Editing a minibinder against a DUF247 domain protein

The target is a DUF247 domain protein from the NPAAA clade: MDKRLSQLKEAQERFDRNNRISIPKIQRVPIFLRQNERFYKYCSPKIISFGPIHHNAKNLKEGEHYKLLWTSIFVANYAKKIDKDDNEACKLLLKKIEDNIENVKNMFTEDAIEGYNDNDLAWILFVDGCSLLHFMGNVDDQCPNALNLKFDQLMHIWRDTLLLENQLPKNNA

The starting minibinder is: MSFDEEVYSLTFELAEALETTDDFDVRKKEFDKLMDLLRNNKKDFKKFIFGPKKSENGMKYVPRGQN

Modelled complex:
Amino acid sequence: MDKRLSQLKEAQERFDRNNRISIPKIQRVPIFLRQNERFYKYCSPKIISFGPIHHNAKNLKEGEHYKLLWTSIFVANYAKKIDKDDNEACKLLLKKIEDNIENVKNMFTEDAIEGYNDNDLAWILFVDGCSLLHFMGNVDDQCPNALNLKFDQLMHIWRDTLLLENQLPKNNA
Amino acid sequence: MSFDEEVYSLTFELAEALETTDDFDVRKKEFDKLMDLLRNNKKDFKKFIFGPKKSENGMKYVPRGQN
């Protein structure tokens, strides 16, 4: 018990040192909240994840299909905007993340990105960033058809998008 | 009440409606409240969506149900 408490204190002190007010990080919610039955029921994503915390969760596979579709549309639109083919546009967007990967990793706590190498994380953030930007562009349209969604799915995805553990870093622009 | 607090409150109310009823009108009512908030506050919404979001005890942002 004392050893566990000492480990917790030490981790908290290290966290406070590394996260002074100028460098906030994306992190998992505290364990006591994750274990709270009501928080788990209403604050865990049901269809779609954004960011590494819930990536590859078994119940979120449906969302991965939507993200790939939305990413392809985003990349096609970007390619048209910069007058290049889709493969070149994809390569440019992914390279922006890859070139900045160490700074991006520093925007997360270690436990939030645990288990992903740099290539995996860059791909996760590329797909999730592109798809989120595409999805947000439809907030005014009120049109699930543009997202290839039924209205019920649209409501669930908006709920999921706004959850604390479905976050992307700001420099993903 | 801050914009962030309103988003969390309405998001939890939508989540509760989606979990507790199949009535489309009830679900849509909560959804429309949330969408109206986001559409009327796009600058704050864009700032909110890209992290880091404030990670607190969660009690402040959990729907106000007694027990």
């Amino acid at each position: 018990m004392d050893k566990r408490l000492s480990q917790l204190k030490e981790a908290q002190e290290r966290f406070d040192r590394n996260n002074r007010i100028s460098i906030p990080k994306i992190q998992r919610v505290p364990i006591f909240l994750r274990q709270n039955e009501r928080f788990y029921k209403y604050c865990s994503p049901k269809i779609i994840s954004f960011g590494p915390i819930h990536h590859n969760a078994k119940n979120l596979k449906e969302g991965e299909h939507y993200k790939l579709l939305w990413t392809s549309i985003f990349v096609a639109n970007y390619a048209k905007k910069i007058d290049k083919d889709d493969n070149e546009a994809c390569k440019l967007l992914l390279k922006k993340i890859e070139d900045n990967i160490e700074n991006v990793k520093n925007m997360f706590t270690e436990d939030a990105i645990e288990g992903y190498n740099d290539n995996d994380l860059a791909w996760i953030l590329f797909v999730d960033g592109c798809s989120l930007l595409h999805f947000m562009g439809n907030v005014d349209d009120q049109c699930p058809n543009a997202l290839n969604l039924k209205f019920d799915q649209l409501m669930h995805i908006w709920r999921d998008t706004l959850l604390l553990e479905n976050q992307l870093p700001k420099n993903n622009a | 009440m801050s914009f962030d607090e309103e988003v969390y409150s309405l998001t939890f109310e939508l989540a509760e409606a989606l979990e507790t009823t199949d009535d489309f009108d009830v679900r849509k009512k909560e959804f429309d409240k949330l969408m109206d908030l986001l559409r009327n506050n796009k600058k704050d919404f864009k700032k909110f969506i890209f992290g880091p979001k404030k990670s607190e005890n969660g009690m402040k942002y959990v729907p106000r149900g007694q027990n």

All structures and binding changes here are computed rather than measured, with each outcome reflecting how a model scores the variant's predicted interface.

The first candidate, R27Y in the binder's second helix, ranks lower than the starting sequence. The arginine forms a salt bridge with target D152 and lies against M155, whereas with tyrosine the model cannot place the binder reliably. Losing the charge pair is a plausible cause, and the starting design remains the parent sequence.

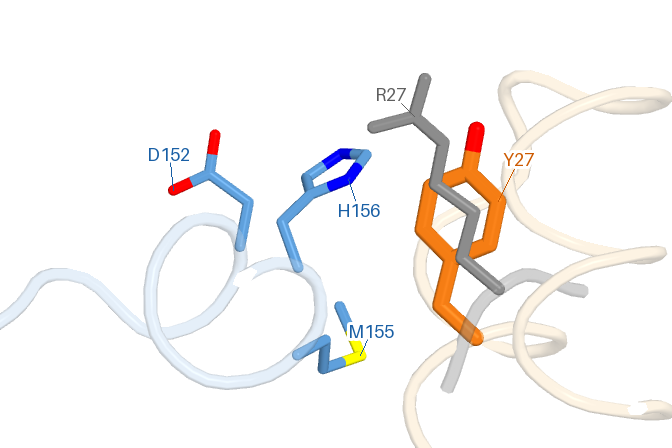
R27Y near target D152, M155 and H156, with the old side chain in gray, the new one in orange and target residues in blue. These views use one predicted model apiece and draw its polar contacts as dashes; a bond that most other predictions lack is treated as absent in the text.

N57W, in the fourth helix, is predicted to be neutral. The asparagine has no consistent partner, and even the much larger tryptophan only grazes target L164. The edit is not kept.

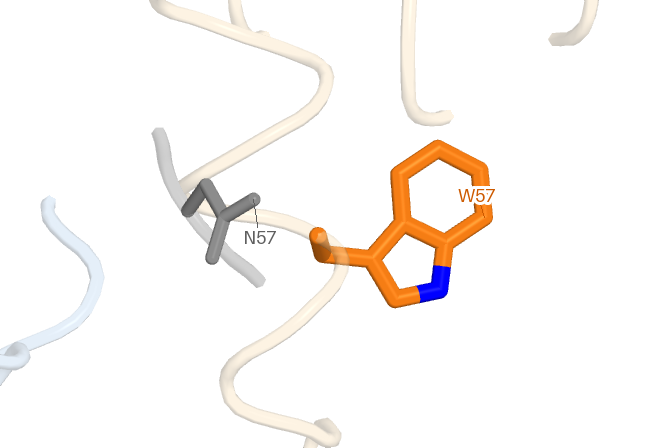
N57W, with the old binder overlaid on the new pose and no target residue close enough to draw.

V7Y, in the first helix, is predicted to diminish binding. Valine makes a compact hydrophobic contact with target L162, and the tyrosine variant has no dependable docked arrangement. I suspect the ring is too large for this spot, so valine stays.

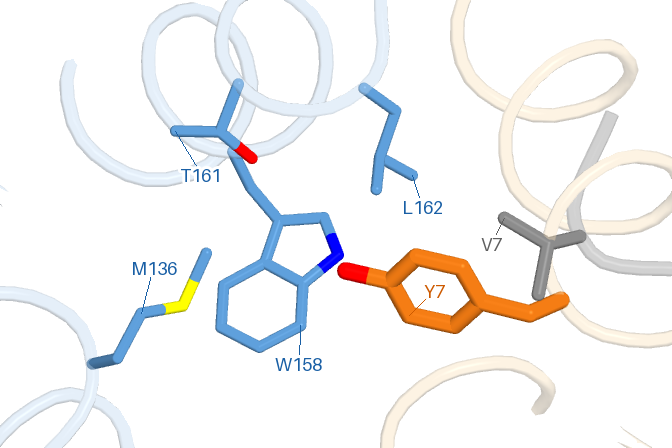
V7Y near target M136, W158, T161 and L162.

K53R, in the loop after the third helix, is superior by the score and gives us a new parent sequence. Lysine rests against target L164 and Q167, with its backbone hydrogen-bonded to Q167. Arginine retains the Q167 interactions and adds a hydrogen bond to the backbone of target L162, a natural job for a guanidinium group. Nearby, binder G51 gains a backbone bond to target K170. Better anchoring of the loop probably outweighs the packing lost between binder T11 and target R159, and between binder I49 and target L132.

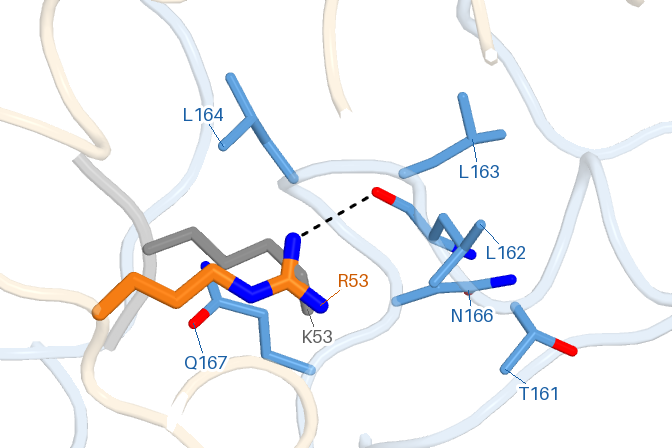
K53R beside target T161, L162, L163, L164 and Q167.

The first-helix edit F12Y is predicted to be harmless, but brings no advantage and is set aside. The ring shifts from target Y42 to C43 without its hydroxyl finding a hydrogen bond, and binder E16 loses a salt bridge to target R38.

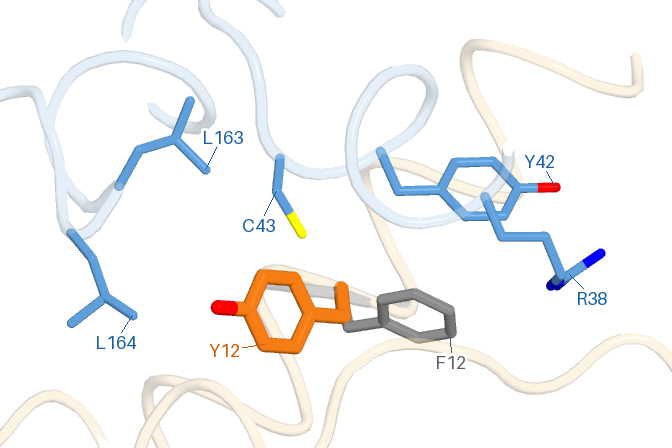
F12Y near target R38, Y42 and C43.

I49L, in the third helix, is predicted to be deleterious. Both isomers touch target M136, and some packing is even gained elsewhere, but the backbone bond between binder G51 and target K170 disappears. The change in branching may unsettle the adjoining loop, and isoleucine is retained.

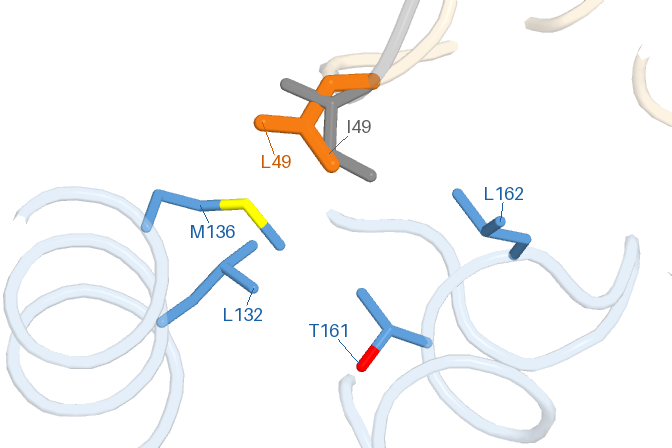
I49L near target L132, M136, T161 and L162.

With M59I in the fourth helix, the candidate ranks about level with the parent sequence. Isoleucine reaches target L33, where methionine has no regular contact, but this small hydrophobic addition does not earn it a place.

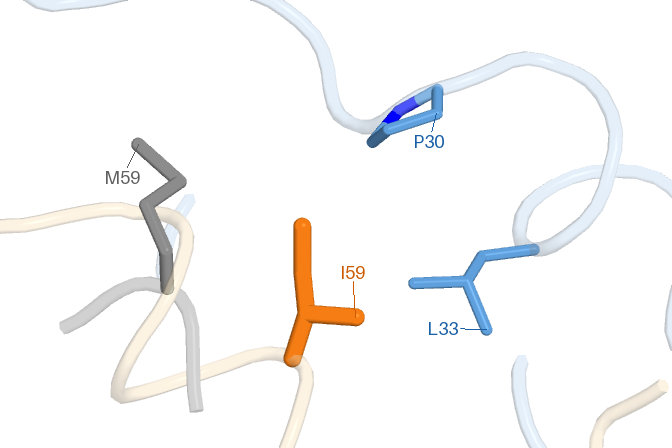
M59I near target P30 and L33, with the old binder overlaid on the new pose.

The next candidate combines R27M and K28E in the second helix with Y61L and R64W toward the C terminus, and is inferior by the score. Methionine keeps the contact with target M155 but cannot form the D152 salt bridge, while glutamate lies against target F151 as lysine did. L61 gives up the tyrosine's contact with target C43, and W64 spreads over target L33, N36 and F39, its backbone bonding to R38. The lost salt bridge echoes R27Y, although the blame cannot be assigned to one edit. None is carried forward.

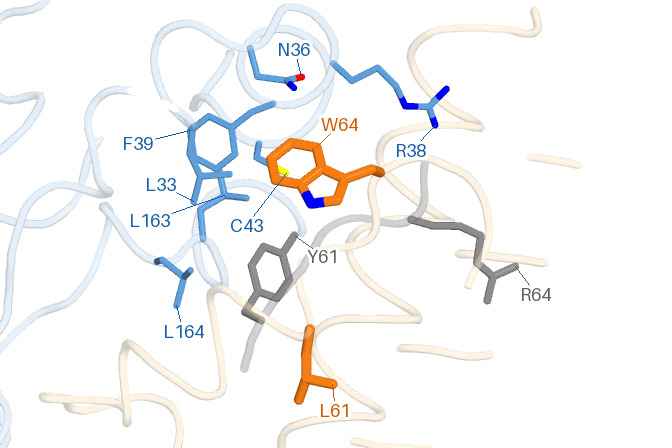
R64W and Y61L near target L33, N36, R38, F39 and C43.

Together, F12Y and A15T in the first helix and the loop edits K54D and V62I are predicted to boost binding, and all enter the parent sequence. Threonine preserves alanine's packing on target Y42 and R159, reaches K41 and hydrogen-bonds to R159. Binder I62 meets target Y42, which valine did not, Y12 stays against that same ring, and D54 only brushes target L164. Binder E16 also trades its salt bridge with target R38 for one with K41, and hydrogen-bonds to Y42. Since F12Y alone was neutral, the gain probably involves the other edits, but they are not tested separately.

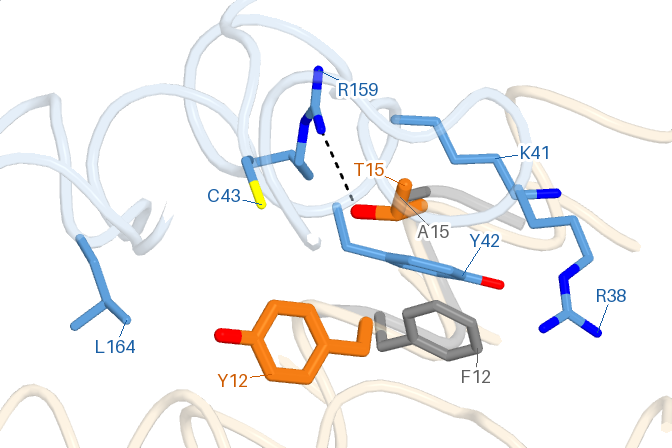
A15T and F12Y near target R38, K41, Y42 and R159.

A candidate carrying T15A, E16D, S55D and P63N ranks lower and is dropped. Alanine gives up the hydrogen bond to target R159, and the shorter acid at 16 still bonds to target Y42 but no longer pairs with K41. In the fourth helix, D55 gains a hydrogen bond to target Q27, yet in the following loop both I62 and the new N63 are off target Y42. The cost may be shared among these losses around K41, Y42 and R159.

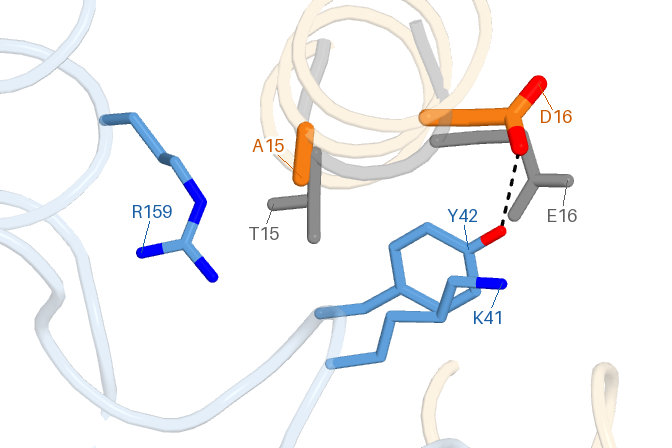
T15A and E16D near target K41, Y42 and R159.

P63Q on its own is predicted to be harmful, so proline stays. Its ring sits against target Y42, while glutamine only skims target F32 and L33. Binder T15 and E16 also lose their contacts with target K41, which suggests that the rigid proline helps organize this whole patch.

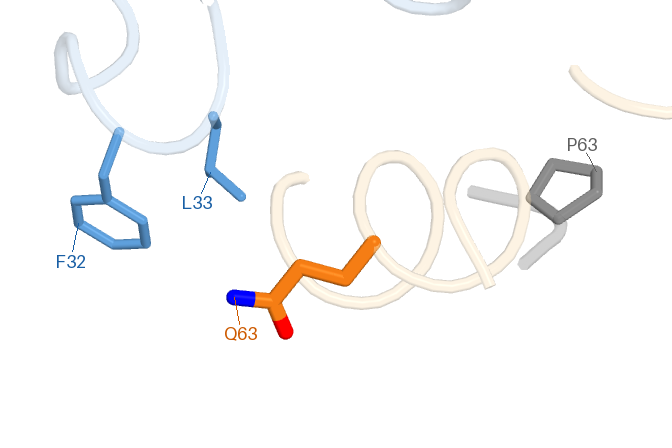
P63Q near target F32 and L33, with the old binder overlaid on the new pose.

Combining Y12V, G51H, R53Y and N67D gives a candidate that ranks far lower, with no trustworthy binding pose, and it is discarded. In the parent sequence, Y12 lies on target Y42, G51 pairs with the backbone of target L168 and K170, and R53 bonds to the backbone of target T161, L162 and L163. The terminal N67 is peripheral. Histidine may crowd the close approach that glycine allows, and tyrosine cannot reproduce arginine's network, though neither effect is isolated.

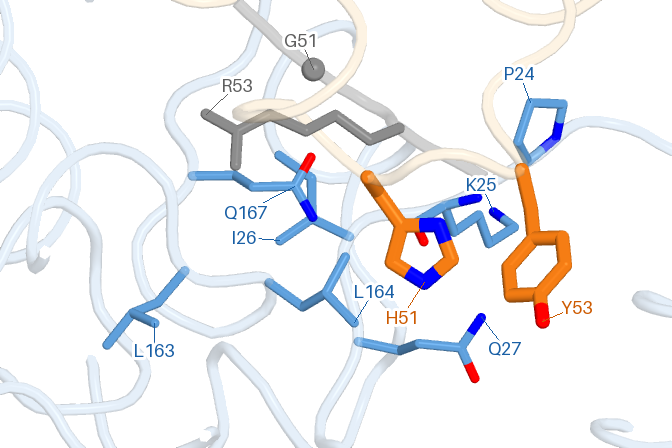
R53Y and G51H near target P24 to Q27, L163, L164 and Q167, with the variant overlaid on the earlier pose.

The set T15A, R27Y, F31H and R53E is predicted to be strongly deleterious, and the parent sequence stands. Again the model finds no convincing complex, so we can reason only from what is removed. R27Y already ranked lower alone, and T15A takes away the bond to target R159. F31H puts a smaller, polar ring among target F151, L154, M155 and W158, while R53E presents a negative charge to backbone carbonyls that need donors.

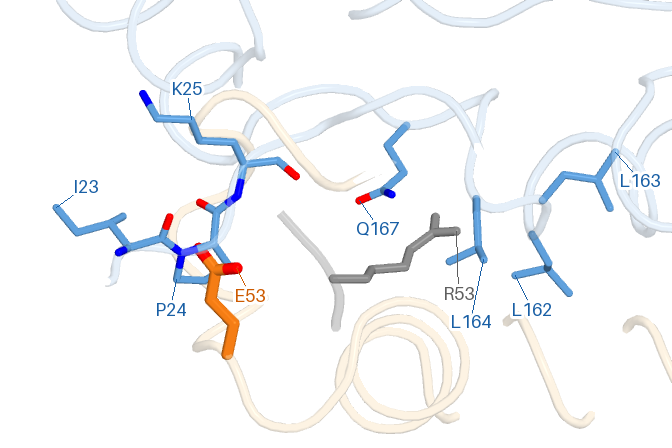
R53E near target P24, K25, L162, L163, L164 and Q167, with the variant overlaid on the earlier pose.

R39F, in the second helix, is predicted to be helpful and joins the parent sequence. Arginine hydrogen-bonds to the backbone of target V139 and touches Q142. Phenylalanine instead settles among target N138, V139, Q142, C143, P144 and W158, while binder M35 gains contact with P144, and binder K42 and F45 with V139. Filling this partly hydrophobic hollow appears to be worth more than the lost hydrogen bond and the salt bridge that binder K42 had with target D140.

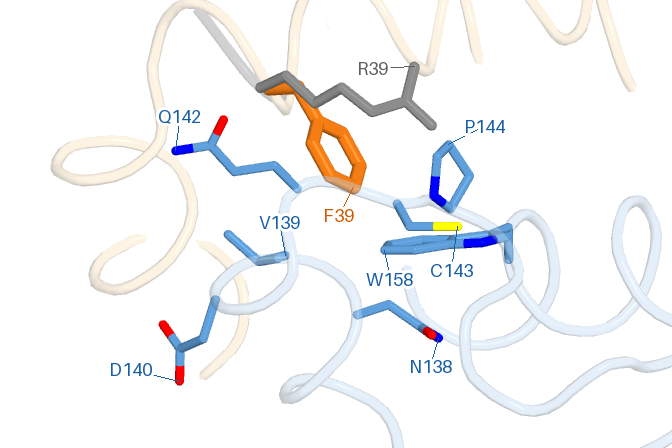
R39F among target N138, V139, Q142, C143, P144 and W158.

T11V, E13R, F39R and F45L together are inferior by the score and are not adopted. V11 adds contact with target L162, and position 13 stays clear of the target. Restoring arginine at 39 recovers the V139 hydrogen bond but gives up the broad aromatic packing, and leucine at 45 keeps target M136 and W158 while losing V139 and L162. Given the preceding result, the reversion probably contributes, and F45L may add to the cost.

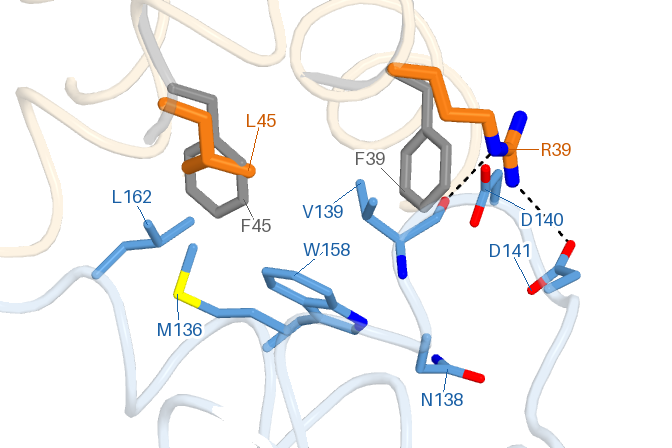
F39R and F45L near target M136, V139, W158 and L162.

M59E is predicted to be neutral and is not kept. Methionine by now lies against target V29, P30 and L33, and glutamate maintains the P30 and L33 contacts. With isoleucine also tolerated earlier, this position seems undemanding.

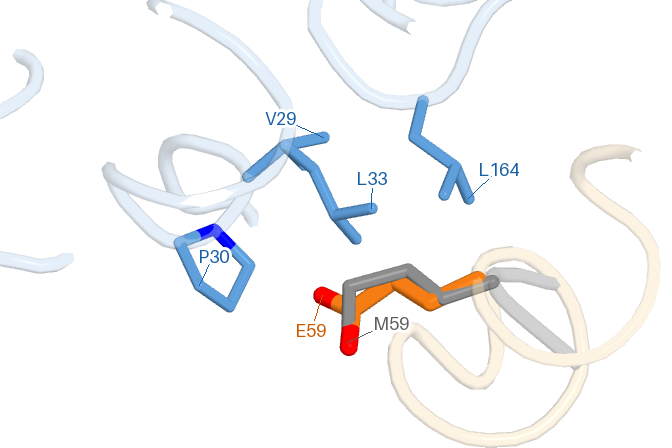
M59E near target V29, P30 and L33.

The best design carries F12Y, A15T, R39F, K53R, K54D and V62I. It ranks far higher than the start, and its interface is predicted with confidence.

Its sequence is: MSFDEEVYSLTYELTEALETTDDFDVRKKEFDKLMDLLFNNKKDFKKFIFGPRDSENGMKYIPRGQN

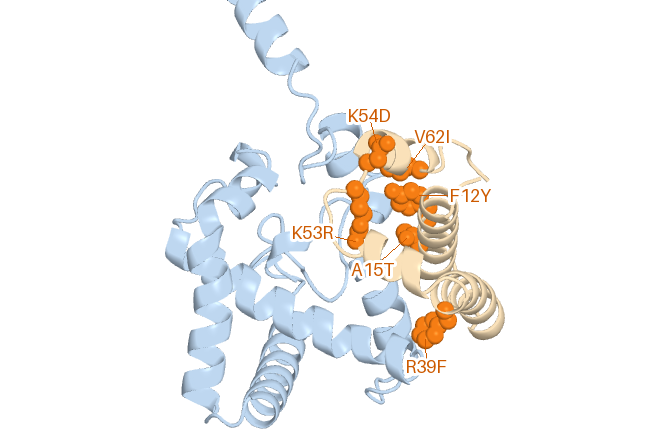
The final complex, with the target in pale blue, the binder in pale orange and side chains that differ from the start as orange spheres.

The predictions favor a hydrophobic core against target M136, M155, W158 and L162, with a compact valine at binder position 7, isoleucine at 49 and phenylalanine at 39, filling the hollow by target P144. Binder F31 and F45 also sit in this core, though they were changed only alongside other edits. Around it, the model prefers arginine at 27 to pair with target D152, and arginine at 53 to bond to the target's backbone around L162, with binder G51 pairing backbone to backbone nearby. At target K41, Y42 and R159, it favors proline at 63 and, on evidence from grouped edits, threonine at 15, glutamate at 16 and isoleucine at 62.

The predictions argue against tyrosine at 7 or 27, leucine at 49 and glutamine at 63 and, less directly, against disturbing the binder's 51 to 53 loop. The edits tried at 57 and 59 make little predicted difference.